An exposed patch that mixes hydrophobic and charged side chains poses a chemical problem: a binder must cover the greasy parts without stranding charges away from water. Here the patch spans helices, strands and loops of a bacterial anti-sigma factor antagonist, and the binder is a nanobody.

Target: MENKLKVKVSLIDDKICVLTIFGELTIFSNDFDLFVKEVNAYMKMGIFRFILDLTNLNYIDSSGIGVIIRLATNASKHNTKIITICNNAQVLRIFSVSNIDKILKFVKSVNEGLEFYNNDQGVSQ

Starting nanobody: DVQLQASGGGSVQAGGSLRLSCVASQNVSDFKLLGWYRQVPGSQRERVALILKEFIRYAGSVEGRFTISRDNAKNSIYLQMNNLKPEDSAVYYCRAYKKPFYWGQGTQVTVSS

Computed backbone of the complex, before any changes:
Amino acid sequence: MENKLKVKVSLIDDKICVLTIFGELTIFSNDFDLFVKEVNAYMKMGIFRFILDLTNLNYIDSSGIGVIIRLATNASKHNTKIITICNNAQVLRIFSVSNIDKILKFVKSVNEGLEFYNNDQGVSQ
Amino acid sequence: DVQLQASGGGSVQAGGSLRLSCVASQNVSDFKLLGWYRQVPGSQRERVALILKEFIRYAGSVEGRFTISRDNAKNSIYLQMNNLKPEDSAVYYCRAYKKPFYWGQGTQVTVSS
């Protein structure tokens, strides 16, 4: 089904995790609990640079927002930000209402996210 | 330090099966992550199937068709791939984490229509 949660996971240079998220990221998504466990495992392994490709994300609830906040909090402890790609107006509105947009770094593509992590000392852009 | 040797790739027609093997130079029970990634030219390595200490995780596109397993006595992990589709064609890499991450050399899987 087009709204079923599906997540593609790529780990680049063992330092940057790209999460490409399709469908709906909610507490009711069948894959939600396993997705959370996988993400938590990566953070325990020392991964704190995440690129969230939400291009194909149709909806997110407060539980999904909680996961993003956890990722962002972990990144902040390492003096960086979570990179986000999102053009969906409804999802962006949910981010704005939740004030999460202020703790994310928005880019237009995964390559821009990779460039941010490879070049950025955390400030001038 | 840790060496992973992947094998079992090959060419098969759509609907067919293959079994990939990966032998580790250390006890596979010691790793916090074991699994398989795949890569097509021009793309990043994509997670296919993982054994994470307490659970198994599959990519949605392979769920129900692929099965990951572990044999501690042989220091090996396996990927049983059934009902193969042309979009499953890729170089498959085994992977392990025991600070740091380790990759095996790839094994090519080619599925013809």
């Amino acid at each position: 089904m087009e709204n079923k949660l599906k997540v593609k996971v790529s780990l680049i240079d063992d330092k940057i995790c790209v999460l490409t998220i399709f469908g709906e990221l909610t507490i009711f998504s069948n894959d939600f609990d396993l997705f959370v466990k996988e993400v938590n495992a990566y953070m325990k392994m020392g991964i704190f640079r995440f690129i969230l490709d939400l291009t194909n994300l149709n909806y997110i609830d407060s539980s999904g927002i909680g996961v993003i906040i956890r990722l962002a909090t972990n990144a902040s402890k390492h003096n960086t930000k979570i990179i986000t790609i999102c053009n969906n107006a409804q999802v962006l509105r949910i981010f704005s209402v939740s004030n999460i947009d202020k703790i994310l770094k928005f880019v237009k593509s995964v390559n821009e996210g990779l460039e941010f992590y490879n070049n950025d000392q955390g400030v001038s852009q | 330090d840790v060496q992973l040797q992947a094998s079992g790739g090959g060419s098969v027609q759509a609907g067919g099966s293959l079994r990939l093997s990966c032998v580790a130079s250390q006890n596979v029970s010691d790793f916090k992550l074991l699994g398989w990634y795949r890569q097509v030219p021009g793309s990043q390595r994509e997670r296919v199937a993982l054994i994470l200490k307490e659970f198994i995780r599959y990519a949605g596109s392979v769920e129900g068709r692929f099965t990951i397993s572990r044999d501690n006595a042989k220091n090996s992990i396996y990927l049983q791939m059934n009902n193969l589709k042309p979009e499953d064609s890729a170089v498959y890499y085994c992977r392990a984490y025991k600070k740091p991450f380790y990759w095996g050399q790839g094994t090519q899987v080619t599925v013809s229509s």

Numbering is sequential along each chain, rather than by an antibody scheme. All structures and binding effects are computed estimates, untested by experiment. Each mutant is compared with the baseline, the best design so far.

## Mutant 1: position 55

Q: What does F55R, in CDR2, do?

A: The modelled interface deteriorates. Phe55 lies against target Leu34 and Lys37. Arginine keeps Leu34 and forms a salt bridge with target Asp33, but leaves Lys37, while binder Arg57 loses its bridge to target Asp31. The new charge pair apparently cannot repay these losses.

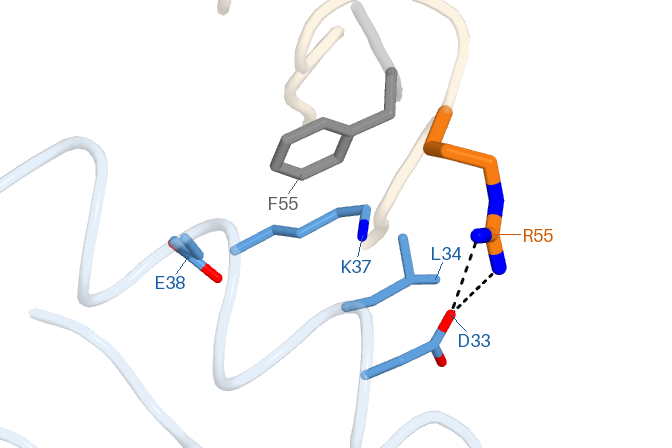
F55R near target Asp33, Leu34, Lys37 and Glu38, with the old side chain gray, the new one orange and target residues blue. Dashes in these pictures mark polar contacts in a single prediction; only those that persist from model to model count as bonds in the text.

## Mutant 2: all three loops

Q: How does L33T+R57T+F101W fare?

A: It is far less likely to bind, by the model, which finds no reliable pose. Originally, Leu33 and Phe101 meet target Met45, and Arg57 pairs with target Asp31 and Glu38. With all of these disturbed together, no single replacement can be blamed.

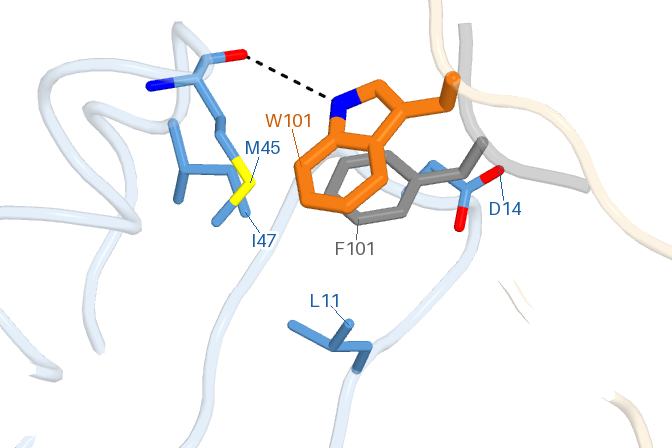
F101W beside target Leu11, Asp14, Met45 and Ile47.

## Mutant 3: position 95

Q: What follows from R95M, at the base of CDR3?

A: The modelled interface improves, and this becomes the baseline. Arg95 touches target Leu11 and forms a salt bridge with Asp14; methionine makes no lasting contact. In the binder framework, however, Tyr37 now meets target Leu11 and hydrogen-bonds to target Tyr42, and Arg45 pairs backbones with Leu11. Removing a bulky charge may let the framework settle closer.

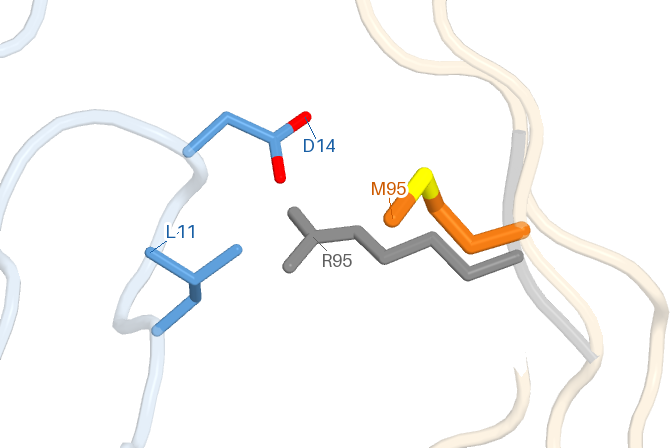
R95M with target Leu11 and Asp14.

## Mutant 4: CDR2 and CDR3

Q: What about L50F+I56L+Y97D?

A: This mutant is expected to be a weaker binder. Phe50 keeps leucine's contact with target Glu38 and adds Leu34, while Leu56 loses a glancing touch on Leu34. Asp97 still reaches target Met45, but binder Leu33 slips off it. A carboxylate probably suits that greasy neighbour poorly, though its effect is not isolated.

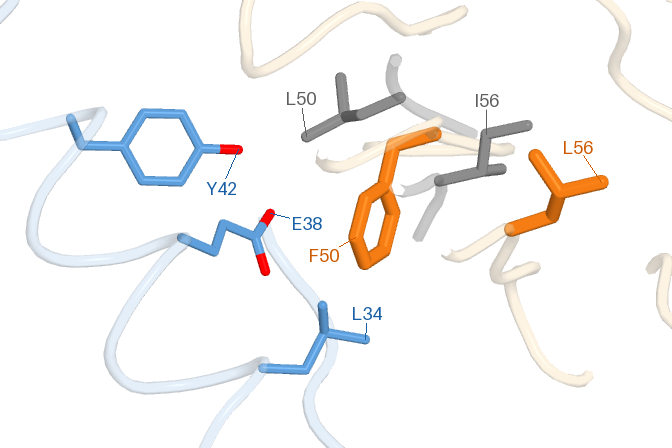
L50F and I56L with target Leu34, Glu38 and Tyr42.

## Mutant 5: positions 53, 54 and 100

Q: Does K53F+E54Q+P100N make a difference?

A: Yes, binding becomes less likely, by the model. None of these loop positions holds a steady target contact before or after, and the small shifts elsewhere do not explain the decline.

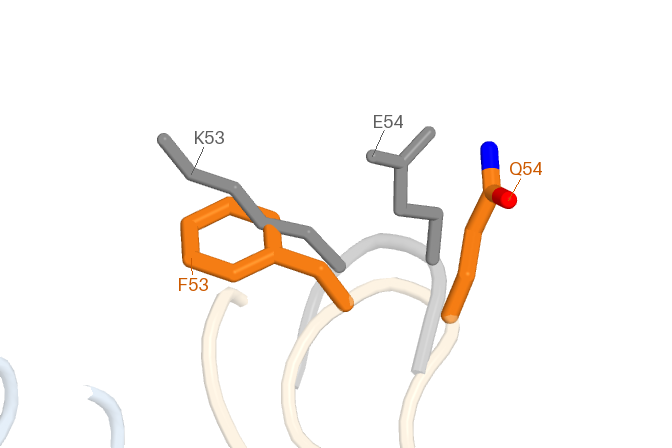
K53F and E54Q, with no target residue close enough to draw.

## Mutant 6: position 98

Q: And K98R, in CDR3?

A: The modelled interface is about as good as before, so the baseline stays. Both side chains are positive and neither engages the target, which plausibly makes them interchangeable.

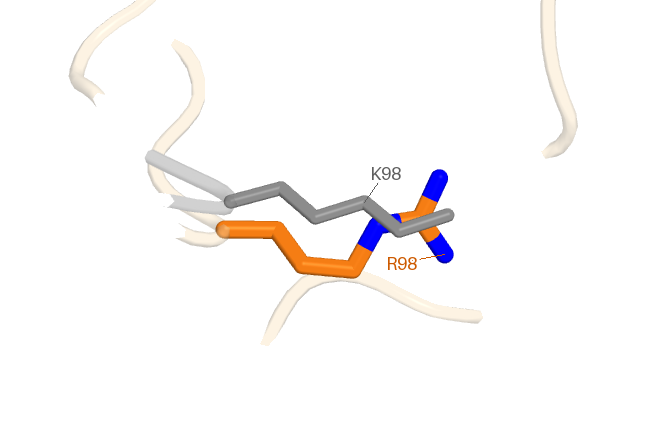
K98R, with no target residue within drawing range.

## Mutant 7: CDR1 and CDR3

Q: What happens with L33P+Y97N+F101N?

A: A much weaker binder is expected, with no trustworthy pose. All three original residues touch target Met45, and Phe101 also covers Leu11, Asp14 and Ile47. Proline and small amides probably dismantle this hydrophobic cluster.

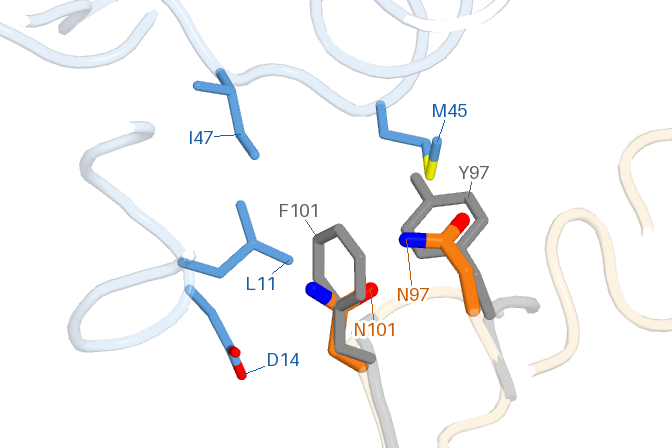
F101N and Y97N laid onto the earlier design's pose, with target Leu11, Asp14, Met45 and Ile47.

## Mutant 8: position 57

Q: How much does R57M, in CDR2, matter?

A: By the model, binding is about equally likely, and the baseline stands. Methionine gives up arginine's salt bridges to target Asp31 and Glu38 but still rests against Leu34 and Glu38. The long nonpolar stem may matter more than the charge, since water competes for exposed ion pairs.

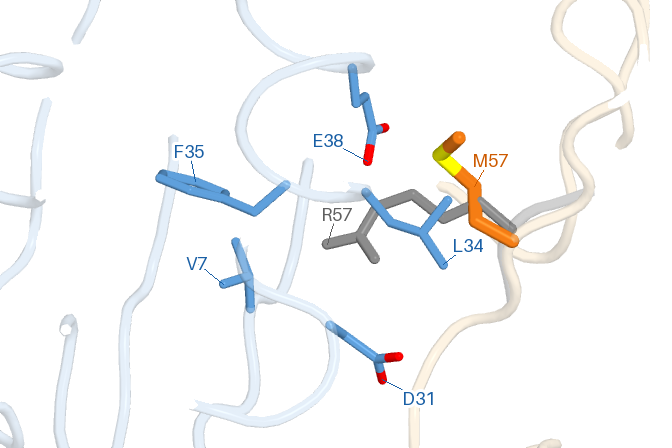
R57M with target Val7, Asp31, Leu34, Phe35 and Glu38.

## Mutant 9: position 55

Q: Where does F55K lead?

A: To a design expected to bind more weakly. Like arginine, lysine keeps target Leu34 and loses Lys37. Both results suggest that a neutral ring suits the hydrocarbon stem of Lys37 better than another positive chain does.

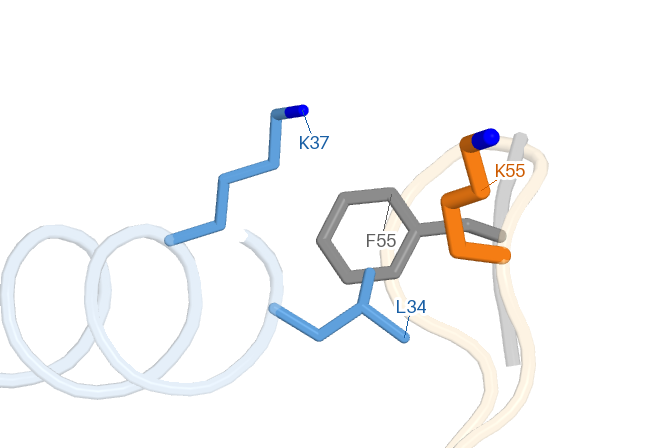
F55K beside target Leu34 and Lys37.

## Mutant 10: positions 28, 32 and 100

Q: What comes of V28I+K32R+P100S, in CDR1 and CDR3?

A: The mutant is more likely to bind, by the model, and all three replacements enter the baseline. None steadily touches the target, before or after. Binder Leu52 gains contact with target Lys37, but it did so in mutant 5 too, so the contacts leave this gain unexplained.

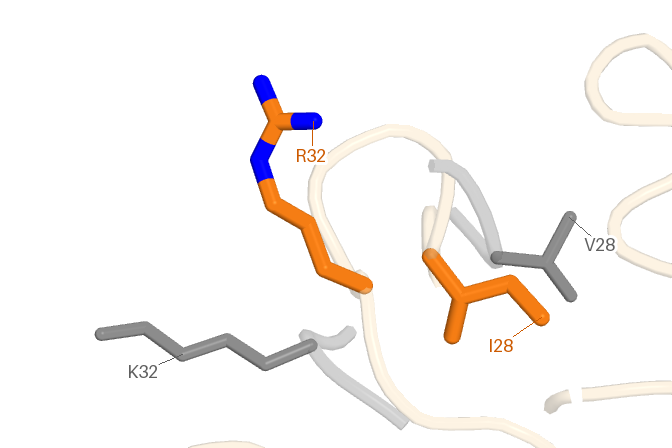
V28I and K32R, with no target residue near enough to show.

## Mutant 11: position 97

Q: What is the effect of Y97L, in CDR3?

A: The modelled interface deteriorates sharply. Tyr97 both lies against target Met45 and hydrogen-bonds to its backbone. Leucine keeps the touch but cannot make the bond, and binder Leu33 and Phe101 both lose Met45. Tyrosine seems to organize its neighbours.

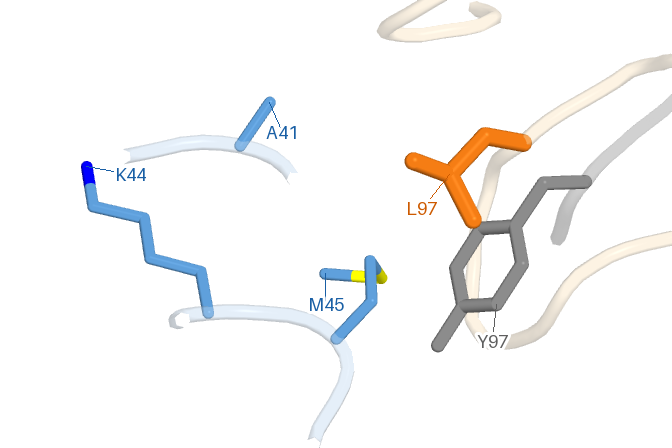
Y97L with target Ala41, Lys44 and Met45.

## Mutant 12: positions 55, 57 and 101

Q: How does F55Y+R57D+F101L compare?

A: It is expected to be a far weaker binder, and no dependable pose emerges. Aspartate would put negative charge where Arg57 faces target Asp31 and Glu38. Leucine shrinks the cover over target Leu11 and Met45, and tyrosine adds a hydroxyl near Leu34. Any of these could contribute.

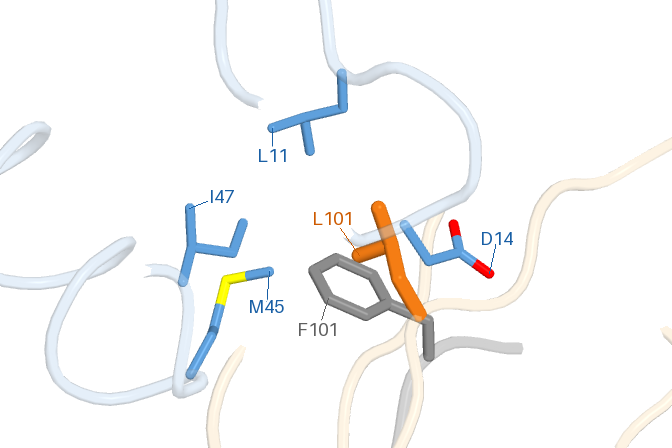
F101L beside target Leu11, Asp14, Met45 and Ile47.

## Mutant 13: position 97

Q: What does Y97I give?

A: A design much less likely to bind, by the model. Isoleucine touches target Tyr42 and Met45, but the backbone hydrogen bond disappears and binder Leu33 again leaves Met45. Hydrophobicity alone appears insufficient here.

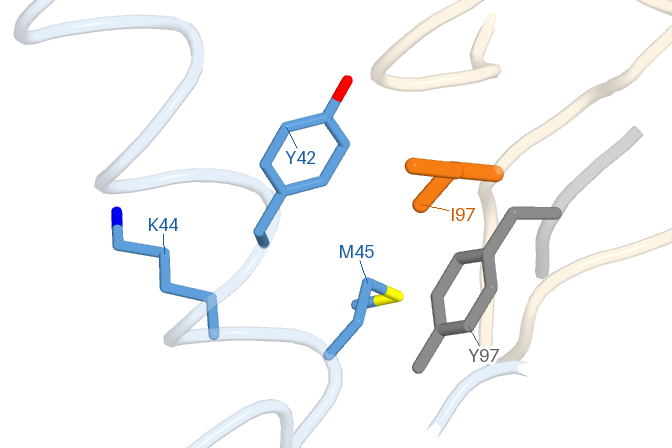
Y97I with target Tyr42, Lys44 and Met45.

## Mutant 14: position 97

Q: And Y97N by itself?

A: The modelled interface deteriorates, though less than with leucine or isoleucine. Asparagine also touches target Met45 without bonding to its backbone, presumably being too short. Binder Leu33 stays on Met45 this time, which may soften the loss.

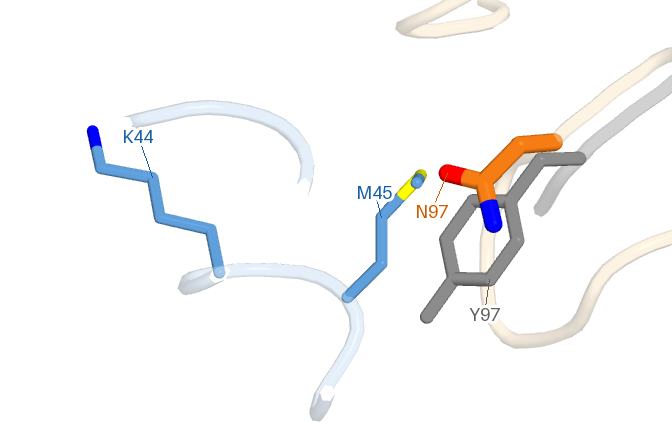
Y97N near target Lys44 and Met45.

## Mutant 15: position 33

Q: What does L33Y, in CDR1, bring?

A: A stronger binder is expected, and it becomes the baseline. Leucine reaches only target Met45, whereas tyrosine spans Met45 and Ala41. Alanine's small side chain probably leaves room for a broad ring. The gain comes despite binder Arg32 approaching the like-charged target Lys44.

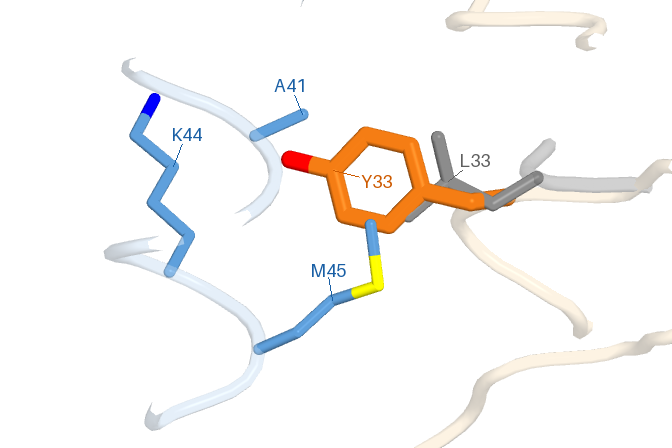
L33Y with target Ala41, Lys44 and Met45.

## Mutant 16: position 50

Q: How does L50K, at the start of CDR2, turn out?

A: Binding is far less likely, by the model, which cannot place the nanobody with confidence. Leu50 rests against target Glu38, so lysine might seem a natural partner. But binder Arg47 and Arg57 already pair with that glutamate, and another positive charge may be crowded and cut off from water.

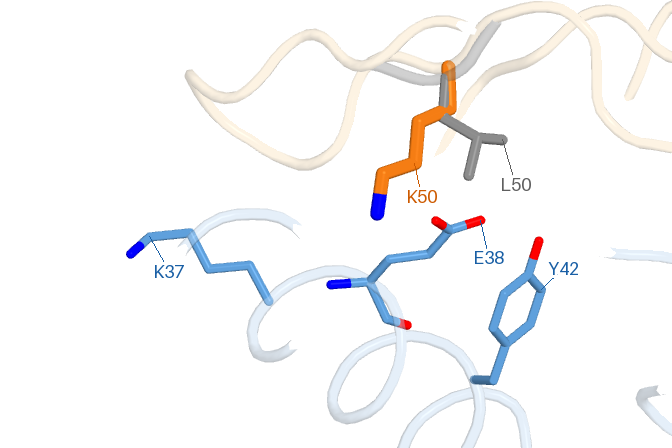
L50K laid onto the earlier design's pose, with target Lys37, Glu38 and Tyr42.

## Mutant 17: position 52

Q: What changes with L52G, in CDR2?

A: The modelled interface holds roughly level, and the baseline is kept. Glycine gives up leucine's contacts with target Lys37 and Glu38. Binder Phe55 shifts from target Leu34 to Glu38, and binder Arg32 and Tyr33 meet target Lys44, perhaps compensating.

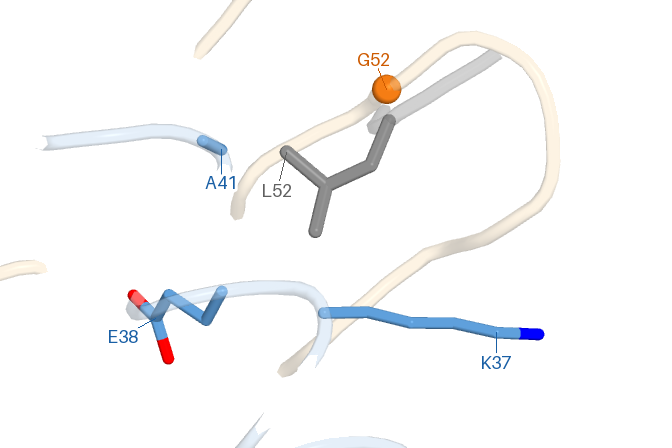
L52G with target Lys37, Glu38 and Ala41.

## The resulting design

The best design is mutant 15, carrying V28I+K32R+L33Y+R95M+P100S. It is expected to be a much stronger binder than the start, and its interface is modelled with confidence.

Final nanobody: DVQLQASGGGSVQAGGSLRLSCVASQNISDFRYLGWYRQVPGSQRERVALILKEFIRYAGSVEGRFTISRDNAKNSIYLQMNNLKPEDSAVYYCMAYKKSFYWGQGTQVTVSS

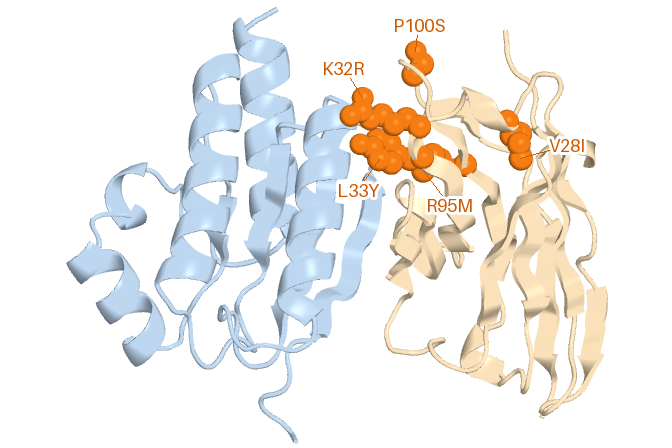
The final complex, with the target pale blue, the binder pale orange and side chains that differ from the start as orange spheres.

## What this target wants

The predictions favor an aromatic cluster around target Met45: tyrosine at binder position 33 to cover Ala41 as well, and tyrosine at 97 to reach the backbone. Phe101 completes the cluster, although it is never replaced alone.

Along the target strand, binder Arg47 and Arg45 make backbone bonds to Val9 and Leu11, while binder Tyr37 and Trp103 cover Leu11. These framework residues are never varied, but neutral methionine is favored over arginine at nearby position 95.

Against the target helix bearing Leu34, Lys37 and Glu38, the predictions favor leucine at binder position 50, phenylalanine at 55 and a long side chain, arginine or methionine, at 57. Positions 52 and 98 tolerate the replacements tried.

They disfavor positive charge at 50 or 55, smaller side chains at 97, and stripping the hydrophobic cover from target Met45. At this site, a possible salt bridge appears to be a poor reason to give up good packing.